Client: The target is a phosphoesterase from Bacillota, possibly just one domain of it: MKRIAVFSDTHNMFSRLPLALERLSKVDMLFHLGDFAIDAERIAAELGDVPFFAVKGNNDSGSVYPRMRIERVEDVWIMLVHGDGYHTIYQMIDKARENRCSAVLFGHTHVPLLQADGEVLVINPGSISLPRQGSKPSCALLEVEGSDINVKMIQLM

The starting binder is: MKEILKEKFGLSDIRKFEINGILYIPFLYQGNNPILVIIEPDRVSFKFSPDTEISLKYIREILELAKEAAK

In silico complex, binder last:
Amino acid sequence: MKRIAVFSDTHNMFSRLPLALERLSKVDMLFHLGDFAIDAERIAAELGDVPFFAVKGNNDSGSVYPRMRIERVEDVWIMLVHGDGYHTIYQMIDKARENRCSAVLFGHTHVPLLQADGEVLVINPGSISLPRQGSKPSCALLEVEGSDINVKMIQLM
Amino acid sequence: MKEILKEKFGLSDIRKFEINGILYIPFLYQGNNPILVIIEPDRVSFKFSPDTEISLKYIREILELAKEAAK
Repeated sequence: MKRIAVFSDTHNMFSRLPLALERLSKVDMLFHLGDFAIDAERIAAELGDVPFFAVKGNNDSGSVYPRMRIERVEDVWIMLVHGDGYHTIYQMIDKARENRCSAVLFGHTHVPLLQADGEVLVINPGSISLPRQGSKPSCALLEVEGSDINVKMIQLM
Repeated sequence: MKEILKEKFGLSDIRKFEINGILYIPFLYQGNNPILVIIEPDRVSFKFSPDTEISLKYIREILELAKEAAK
């Protein structure tokens, strides 16, 4: 089993990171969905120098991080995007299906979302830093075992 | 489909509704977790509370039940 911390839209603001780390406990790796992708370096260090995978967001101009990643974890493929280049969530779902992904993770909106379309999970972790639309500060935990993905949405405060 | 979901997943007090040929089934998973199942002619989708815990295995079980009910 792999435990994966998922953050997005942290915007170089880490005041709630200690609370998030307490709720996550020990994890094996970090996914960061951008704004700012560089924040993944600090968050990974705080998690105990775990491996991390990041994509750049709309405010990450000039970053070396890619706009999209497809990562294999155990027996599943997971698509990572920021989401700023998509008009609807269905465009992201279609892209995930084309690439045989069991999940698509996105950010950009700063609002947590958990949906599924058929067997494709659709997950926005929200933001621990700048939550919007009255949402609580949030991140997500994925637990991947074989071909199964367990998603825990973590709301702070 | 509703009766199968009740039997297999312990759903209670569900009111389904239909708008333009799309069936919506809201229910409480494990007593407190609202889930909305959306059934269209060629797809089934799910919306969950933003503080939910759910597994892909559970989603696959619902989808298999939906396929069996369509036969």

Consultant: All the structures and outcomes here come from computational predictions of the interface, not from measurements.

Client: What happens with the binder substitutions Ser45 to Asp, Glu53 to Ser, Leu56 to Thr and Arg60 to Lys?

Consultant: In the starting design, our reference, Ser45 grazes target Asp117, Glu53 hydrogen-bonds to target Asn150, Leu56 rests against target Glu119, Leu121 and Ile149, and Arg60 forms a salt bridge with that glutamate. Predicted binding is much weaker, and no reliable pose emerges, so no single substitution can be blamed.

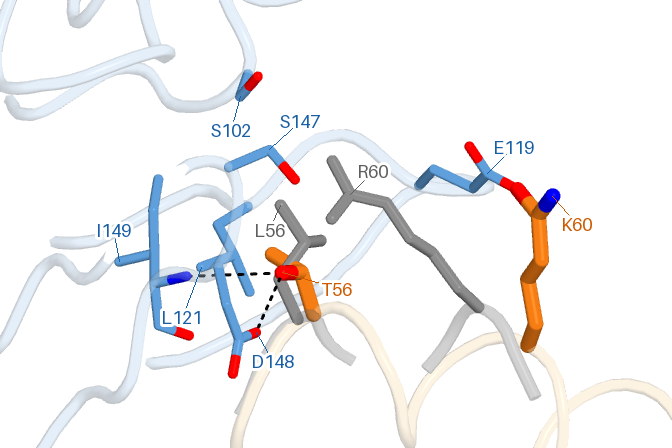
Leu56 to Thr and Arg60 to Lys near target Glu119, Leu121 and Ile149, with old side chains gray, new ones orange and target residues blue. These views use one predicted model apiece and draw its polar contacts as dashes; the discussion ignores those that don't recur across predictions.

Client: Suppose Glu53 to Ser and Leu56 to Thr come with Arg43 to Lys and Pro50 to Asp?

Consultant: Arg43 pairs with target Asp117, and Pro50 touches target Pro112. Binding is predicted to be far weaker. Lys43 keeps the salt bridge and Asp50 hydrogen-bonds to target Gln155, but Ser53 loses target Asn150 and Thr56 no longer reaches target Glu119. The shorter side chains may cover too little surface.

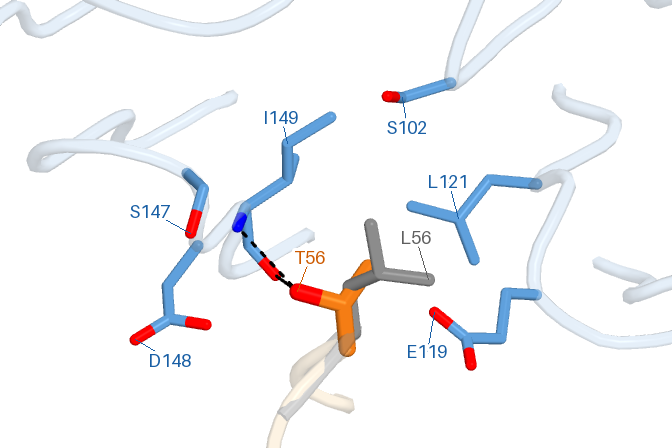
Leu56 to Thr beside target Glu119, Leu121 and Ile149.

Client: How about Val44 to Leu, Phe46 to Leu, Phe48 to Tyr and Leu63 to Val?

Consultant: The first three sit on a strand whose backbone hydrogen-bonds to target Gly118, Ala116 and Leu114, while helical Leu63 touches target Gly118 and Glu119. Predicted binding is about the same, so the reference stays. Tyr48 loses its backbone bond, but all four keep their packing or pairing partners, suggesting some tolerance for similar side chains.

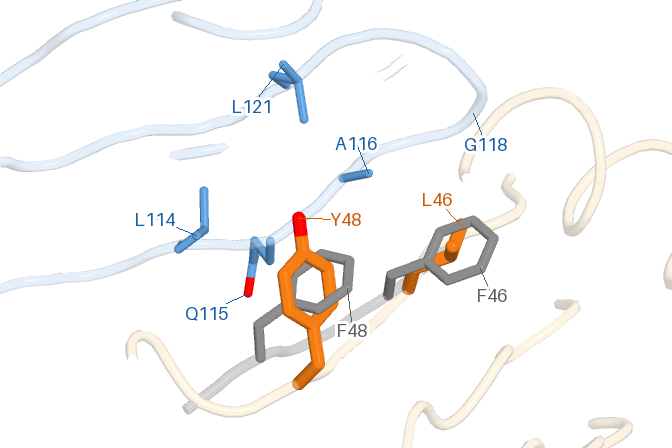
Phe48 to Tyr and Phe46 to Leu against target Leu114, Gln115 and Ala116.

Client: And Val44 to Arg, Lys57 to Arg, Ile59 to Val and Leu63 to Phe?

Consultant: Val44 and Leu63 meet target Gly118, Lys57's backbone bonds to target Asp148, and Ile59 lies against target Ala116. This design has much weaker predicted binding. The arginines form salt bridges with target Asp117 and Asp148, but Arg44 loses its backbone bond and approaches the target's positive Arg97. Val59 and Phe63 make little contact. The new charge pairs apparently cannot replace the lost fit.

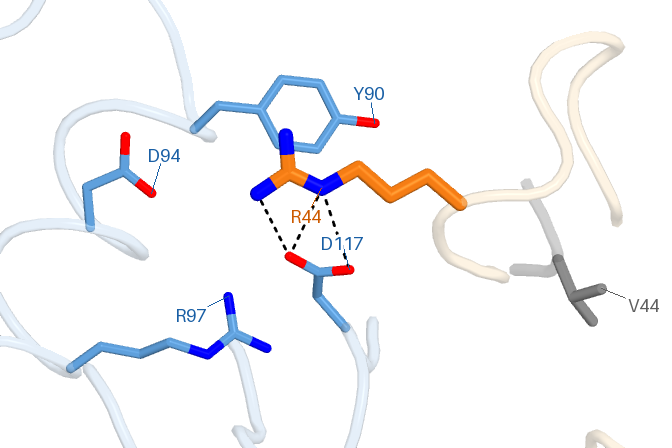
Val44 to Arg near target Tyr90, Arg97 and Asp117, with the old binder laid onto the new pose.

Client: What does Ile54 to Leu do alone?

Consultant: Ile54, on another strand, touches target Leu114 and pairs its backbone with target Val151. Predicted binding is weaker. Leucine keeps both contacts, but the neighboring binder loop loses target Leu114, Met153 and Gln155. Isoleucine branches near the backbone, which suits strands and may help position that loop.

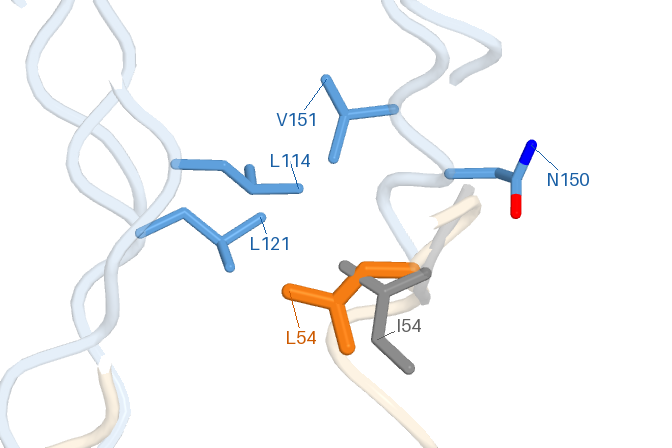
Ile54 to Leu beside target Leu114 and Val151.

Client: What about Arg43 to Glu, Pro50 to Val, Leu56 to Met and Arg60 to Tyr?

Consultant: The arginines pair with target Asp117 and Glu119, Pro50 meets target Pro112, and Leu56 lies on target Leu121 and Ile149. The prediction is far weaker binding, without a dependable pose. Removing positive charges that face acidic residues is a plausible cause.

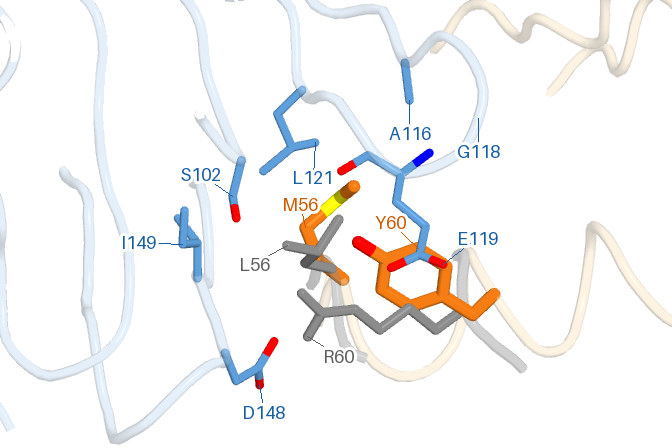
Leu56 to Met and Arg60 to Tyr near target Glu119 and Leu121, laid onto the earlier pose.

Client: And Glu53 to Phe by itself?

Consultant: Glu53 hydrogen-bonds to target Asn150 and touches target Lys152, but lies near the like-charged target Glu143. Predicted binding comes out weaker. The ring only brushes target Val151 and Lys152, so the lost polar contact probably matters more than the relieved repulsion.

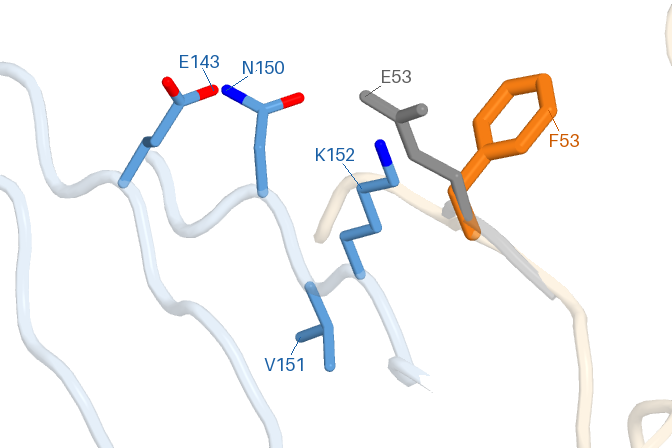
Glu53 to Phe among target Glu143, Asn150 and Lys152.

Client: How does Ser45 to Thr fare?

Consultant: Ser45 makes only glancing contact with target Ala116 and Asp117. Predicted binding is essentially unchanged, and the reference stands. Threonine also just skims the target, so its extra methyl group seems to add little.

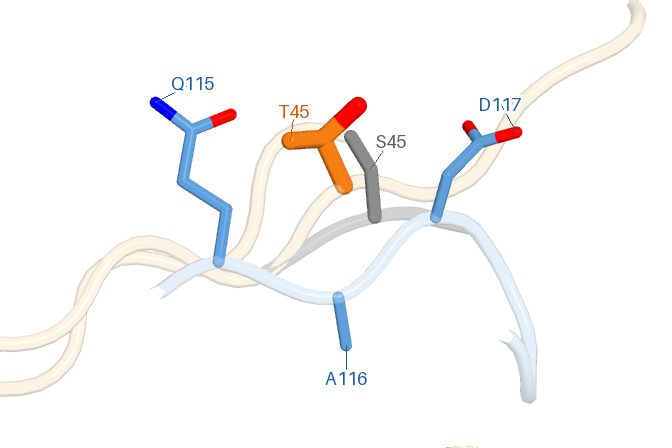
Ser45 to Thr near target Gln115, Ala116 and Asp117.

Client: What about Phe46 to Gly?

Consultant: Phe46 both packs against target Ala116 and bonds to its backbone. Predicted binding is stronger, and this design becomes the reference. Gly46 keeps the backbone bond, and binder Ser55 gains a hydrogen bond to target Asp148, although binder Asp51 and Thr52 lose contacts. The ring is evidently dispensable, but the contacts do not clearly explain the gain.

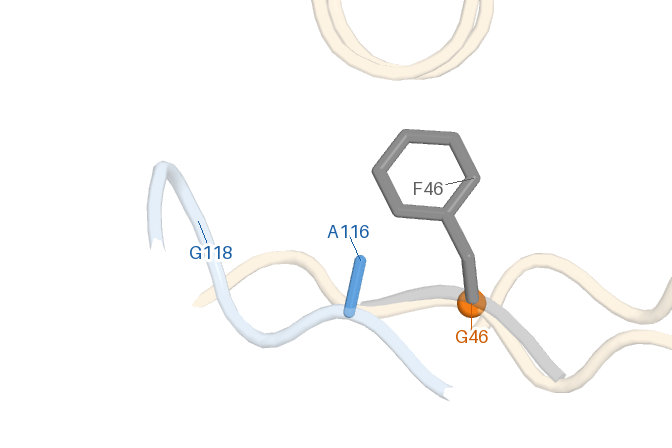
Phe46 to Gly opposite target Ala116 and Gly118.

Client: From there, what of Ile14 to Leu, Ser45 to Asp, Gly46 to Phe and Lys47 to Asn?

Consultant: Ile14 has no steady target contact, while Ser45, Gly46 and Lys47 meet target Asp117, Ala116 and Gln115, respectively. Binding is predicted to be much weaker. Asp45 places negative charge beside target Asp117, and Asn47 hardly reaches target Gln115. Both may contribute, along with undoing the glycine substitution.

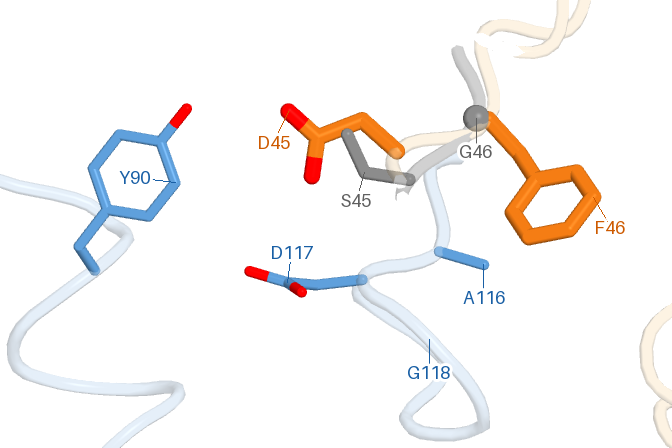
Gly46 to Phe and Ser45 to Asp beside target Ala116 and Asp117.

Client: And Phe48 to Leu, Ile54 to Gln, Ser55 to Asp and Lys57 to Ile?

Consultant: Phe48 covers target Leu114 and Gln115, Ile54 pairs with target Val151, and Ser55 and Lys57 bond to target Asp148. Predicted binding is far weaker, with no trustworthy pose. Lost hydrophobic bulk, or repulsion between Asp55 and target Asp148, could be responsible.

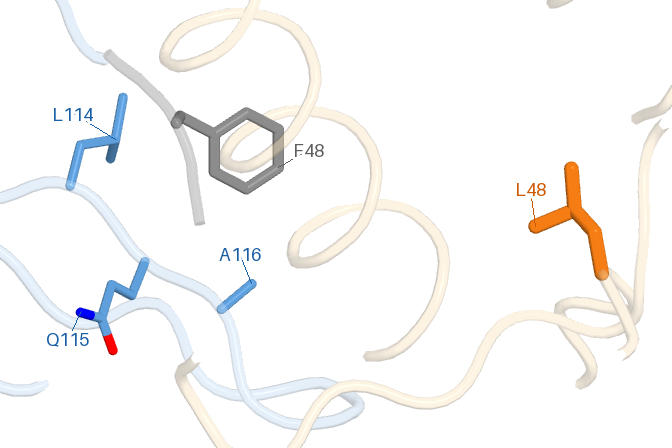
Phe48 to Leu near target Leu114 and Gln115, laid onto the earlier pose.

Client: What happens with Arg43 to Ile, Asp51 to Asn, Glu53 to Gln and Leu63 to Ile?

Consultant: Arg43 pairs with target Asp117 and touches target Tyr90, and Glu53 bonds to target Asn150. Asp51 and Leu63 only graze the target. Much weaker binding is predicted, and the pose is uncertain. Losing the arginine is the most drastic chemical change, but its effect is not isolated.

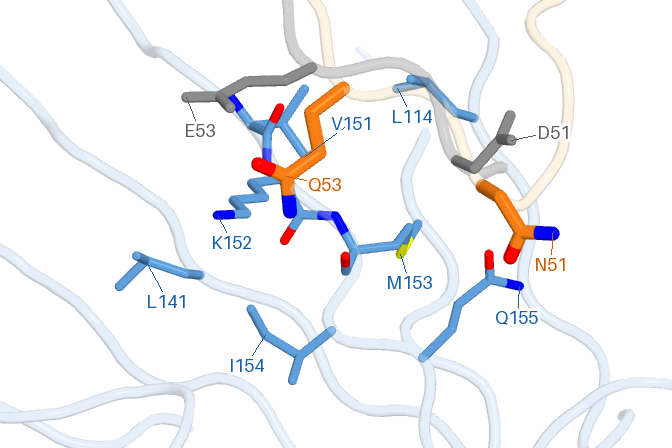
Glu53 to Gln and Asp51 to Asn near target Lys152 and Gln155, laid onto the earlier pose.

Client: How about Phe48 to Tyr, Glu53 to Tyr, Ser55 to Asp and Leu56 to Phe?

Consultant: These residues currently contact target Leu114, Asn150, Asp148 and Ile149, respectively. Predicted binding is far weaker, and no convincing pose appears. Tyr48 is tolerated in an earlier design, so suspicion falls more on the other new rings and the added negative charge.

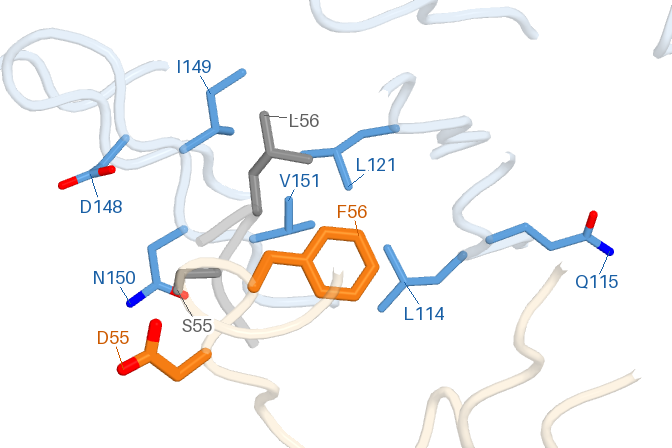
Leu56 to Phe and Ser55 to Asp near target Asp148, Ile149 and Asn150.

Client: And Leu23 to Ile, Thr52 to Ile, Leu56 to Lys and Tyr58 to Lys?

Consultant: Leu23 and Tyr58 have no steady target contact, Thr52 skims target Leu114 and Val151, and Leu56 touches target Ile149. Here predicted binding is stronger, and all four carry forward into the new reference. Ile52 restores a backbone bond to target Met153. Lys56 lies along target Ser102, Leu121 and Ile149 and forms a salt bridge with target Glu119. Its greasy stem and charged tip seem well matched to that patch, though the gain belongs to the set.

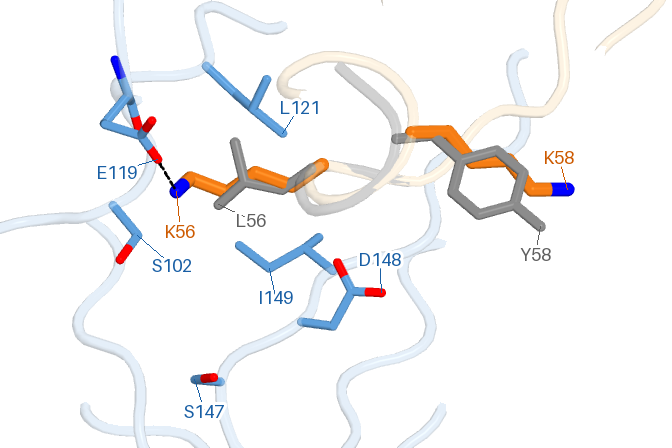
Leu56 to Lys and Tyr58 to Lys, with target Ser102, Glu119, Leu121 and Ile149.

Client: What does Leu63 to Arg do?

Consultant: Leu63 now just brushes target Gly118. With arginine, predicted binding is much weaker. Arg63 forms a salt bridge with target Glu119, while binder Lys56 loses its own, along with its contact with target Ser102. The two positive side chains may compete for one partner.

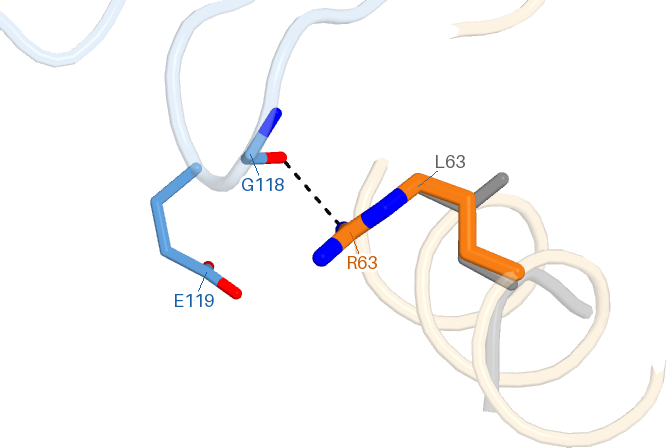
Leu63 to Arg beside target Gly118 and Glu119.

Client: What about Lys47 to His, Asp51 to Glu, Ile52 to Pro and Lys57 to Arg?

Consultant: Lys47 and Asp51 touch target Gln115 and Gln155, while the backbones of Ile52 and Lys57 bond to target Met153 and Asp148. The result is far weaker predicted binding. His47 gains a hydrogen bond and Arg57 a salt bridge, but Pro52 loses the bond to target Met153. Proline has no backbone NH and restricts the loop's shape, making it a likely contributor.

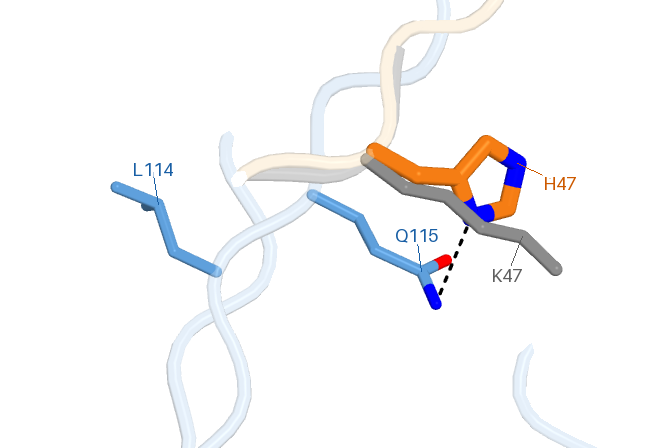
Lys47 to His near target Leu114 and Gln115.

Client: And Lys56 to Glu?

Consultant: Lys56 pairs with target Glu119 and packs along the neighboring residues. Predicted binding is weaker. Glu56 keeps its backbone bond to target Ile149, but loses the salt bridge and sits near the negative target Asp148. This suggests that the patch prefers positive charge to negative.

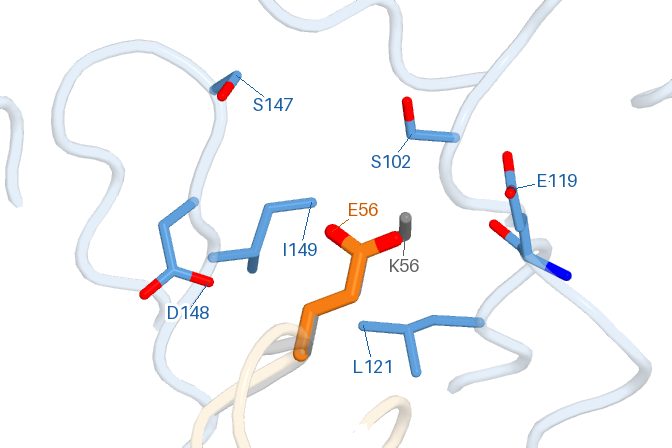
Lys56 to Glu among target Glu119, Asp148 and Ile149.

Client: Which design is best overall?

Consultant: The one combining Phe46 to Gly with Leu23 to Ile, Thr52 to Ile, Leu56 to Lys and Tyr58 to Lys. Its predicted binding is stronger than the starting design's, and its interface is modelled with confidence.

Its sequence is: MKEILKEKFGLSDIRKFEINGIIYIPFLYQGNNPILVIIEPDRVSGKFSPDIEISKKKIREILELAKEAAK

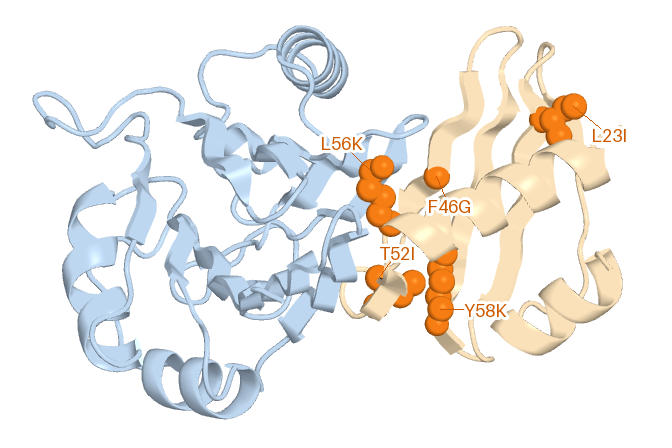
The whole final complex, with the target pale blue, the binder pale orange and side chains that differ from the start as orange spheres.

Client: So what does this target want from a binder?

Consultant: The predictions favor backbone pairing along two stretches: binder positions 44, 46 and 48 with target Gly118, Ala116 and Leu114, and binder positions 52, 54 and 56 with target Met153, Val151 and Ile149. On the binder, they prefer glycine over phenylalanine at 46, glutamate over phenylalanine at 53, and isoleucine over leucine at 54. The best design also keeps an aromatic ring at 48 and places Lys56 and Arg60 against the target's acidic Glu119.

They disfavor negative charge at binder position 56 and an extra arginine at 63. Less certainly, since these come in groups, they argue against aspartate at 45 or 55, proline at 52 and replacing Arg43. A new salt bridge is no guarantee of stronger predicted binding when it displaces existing contacts.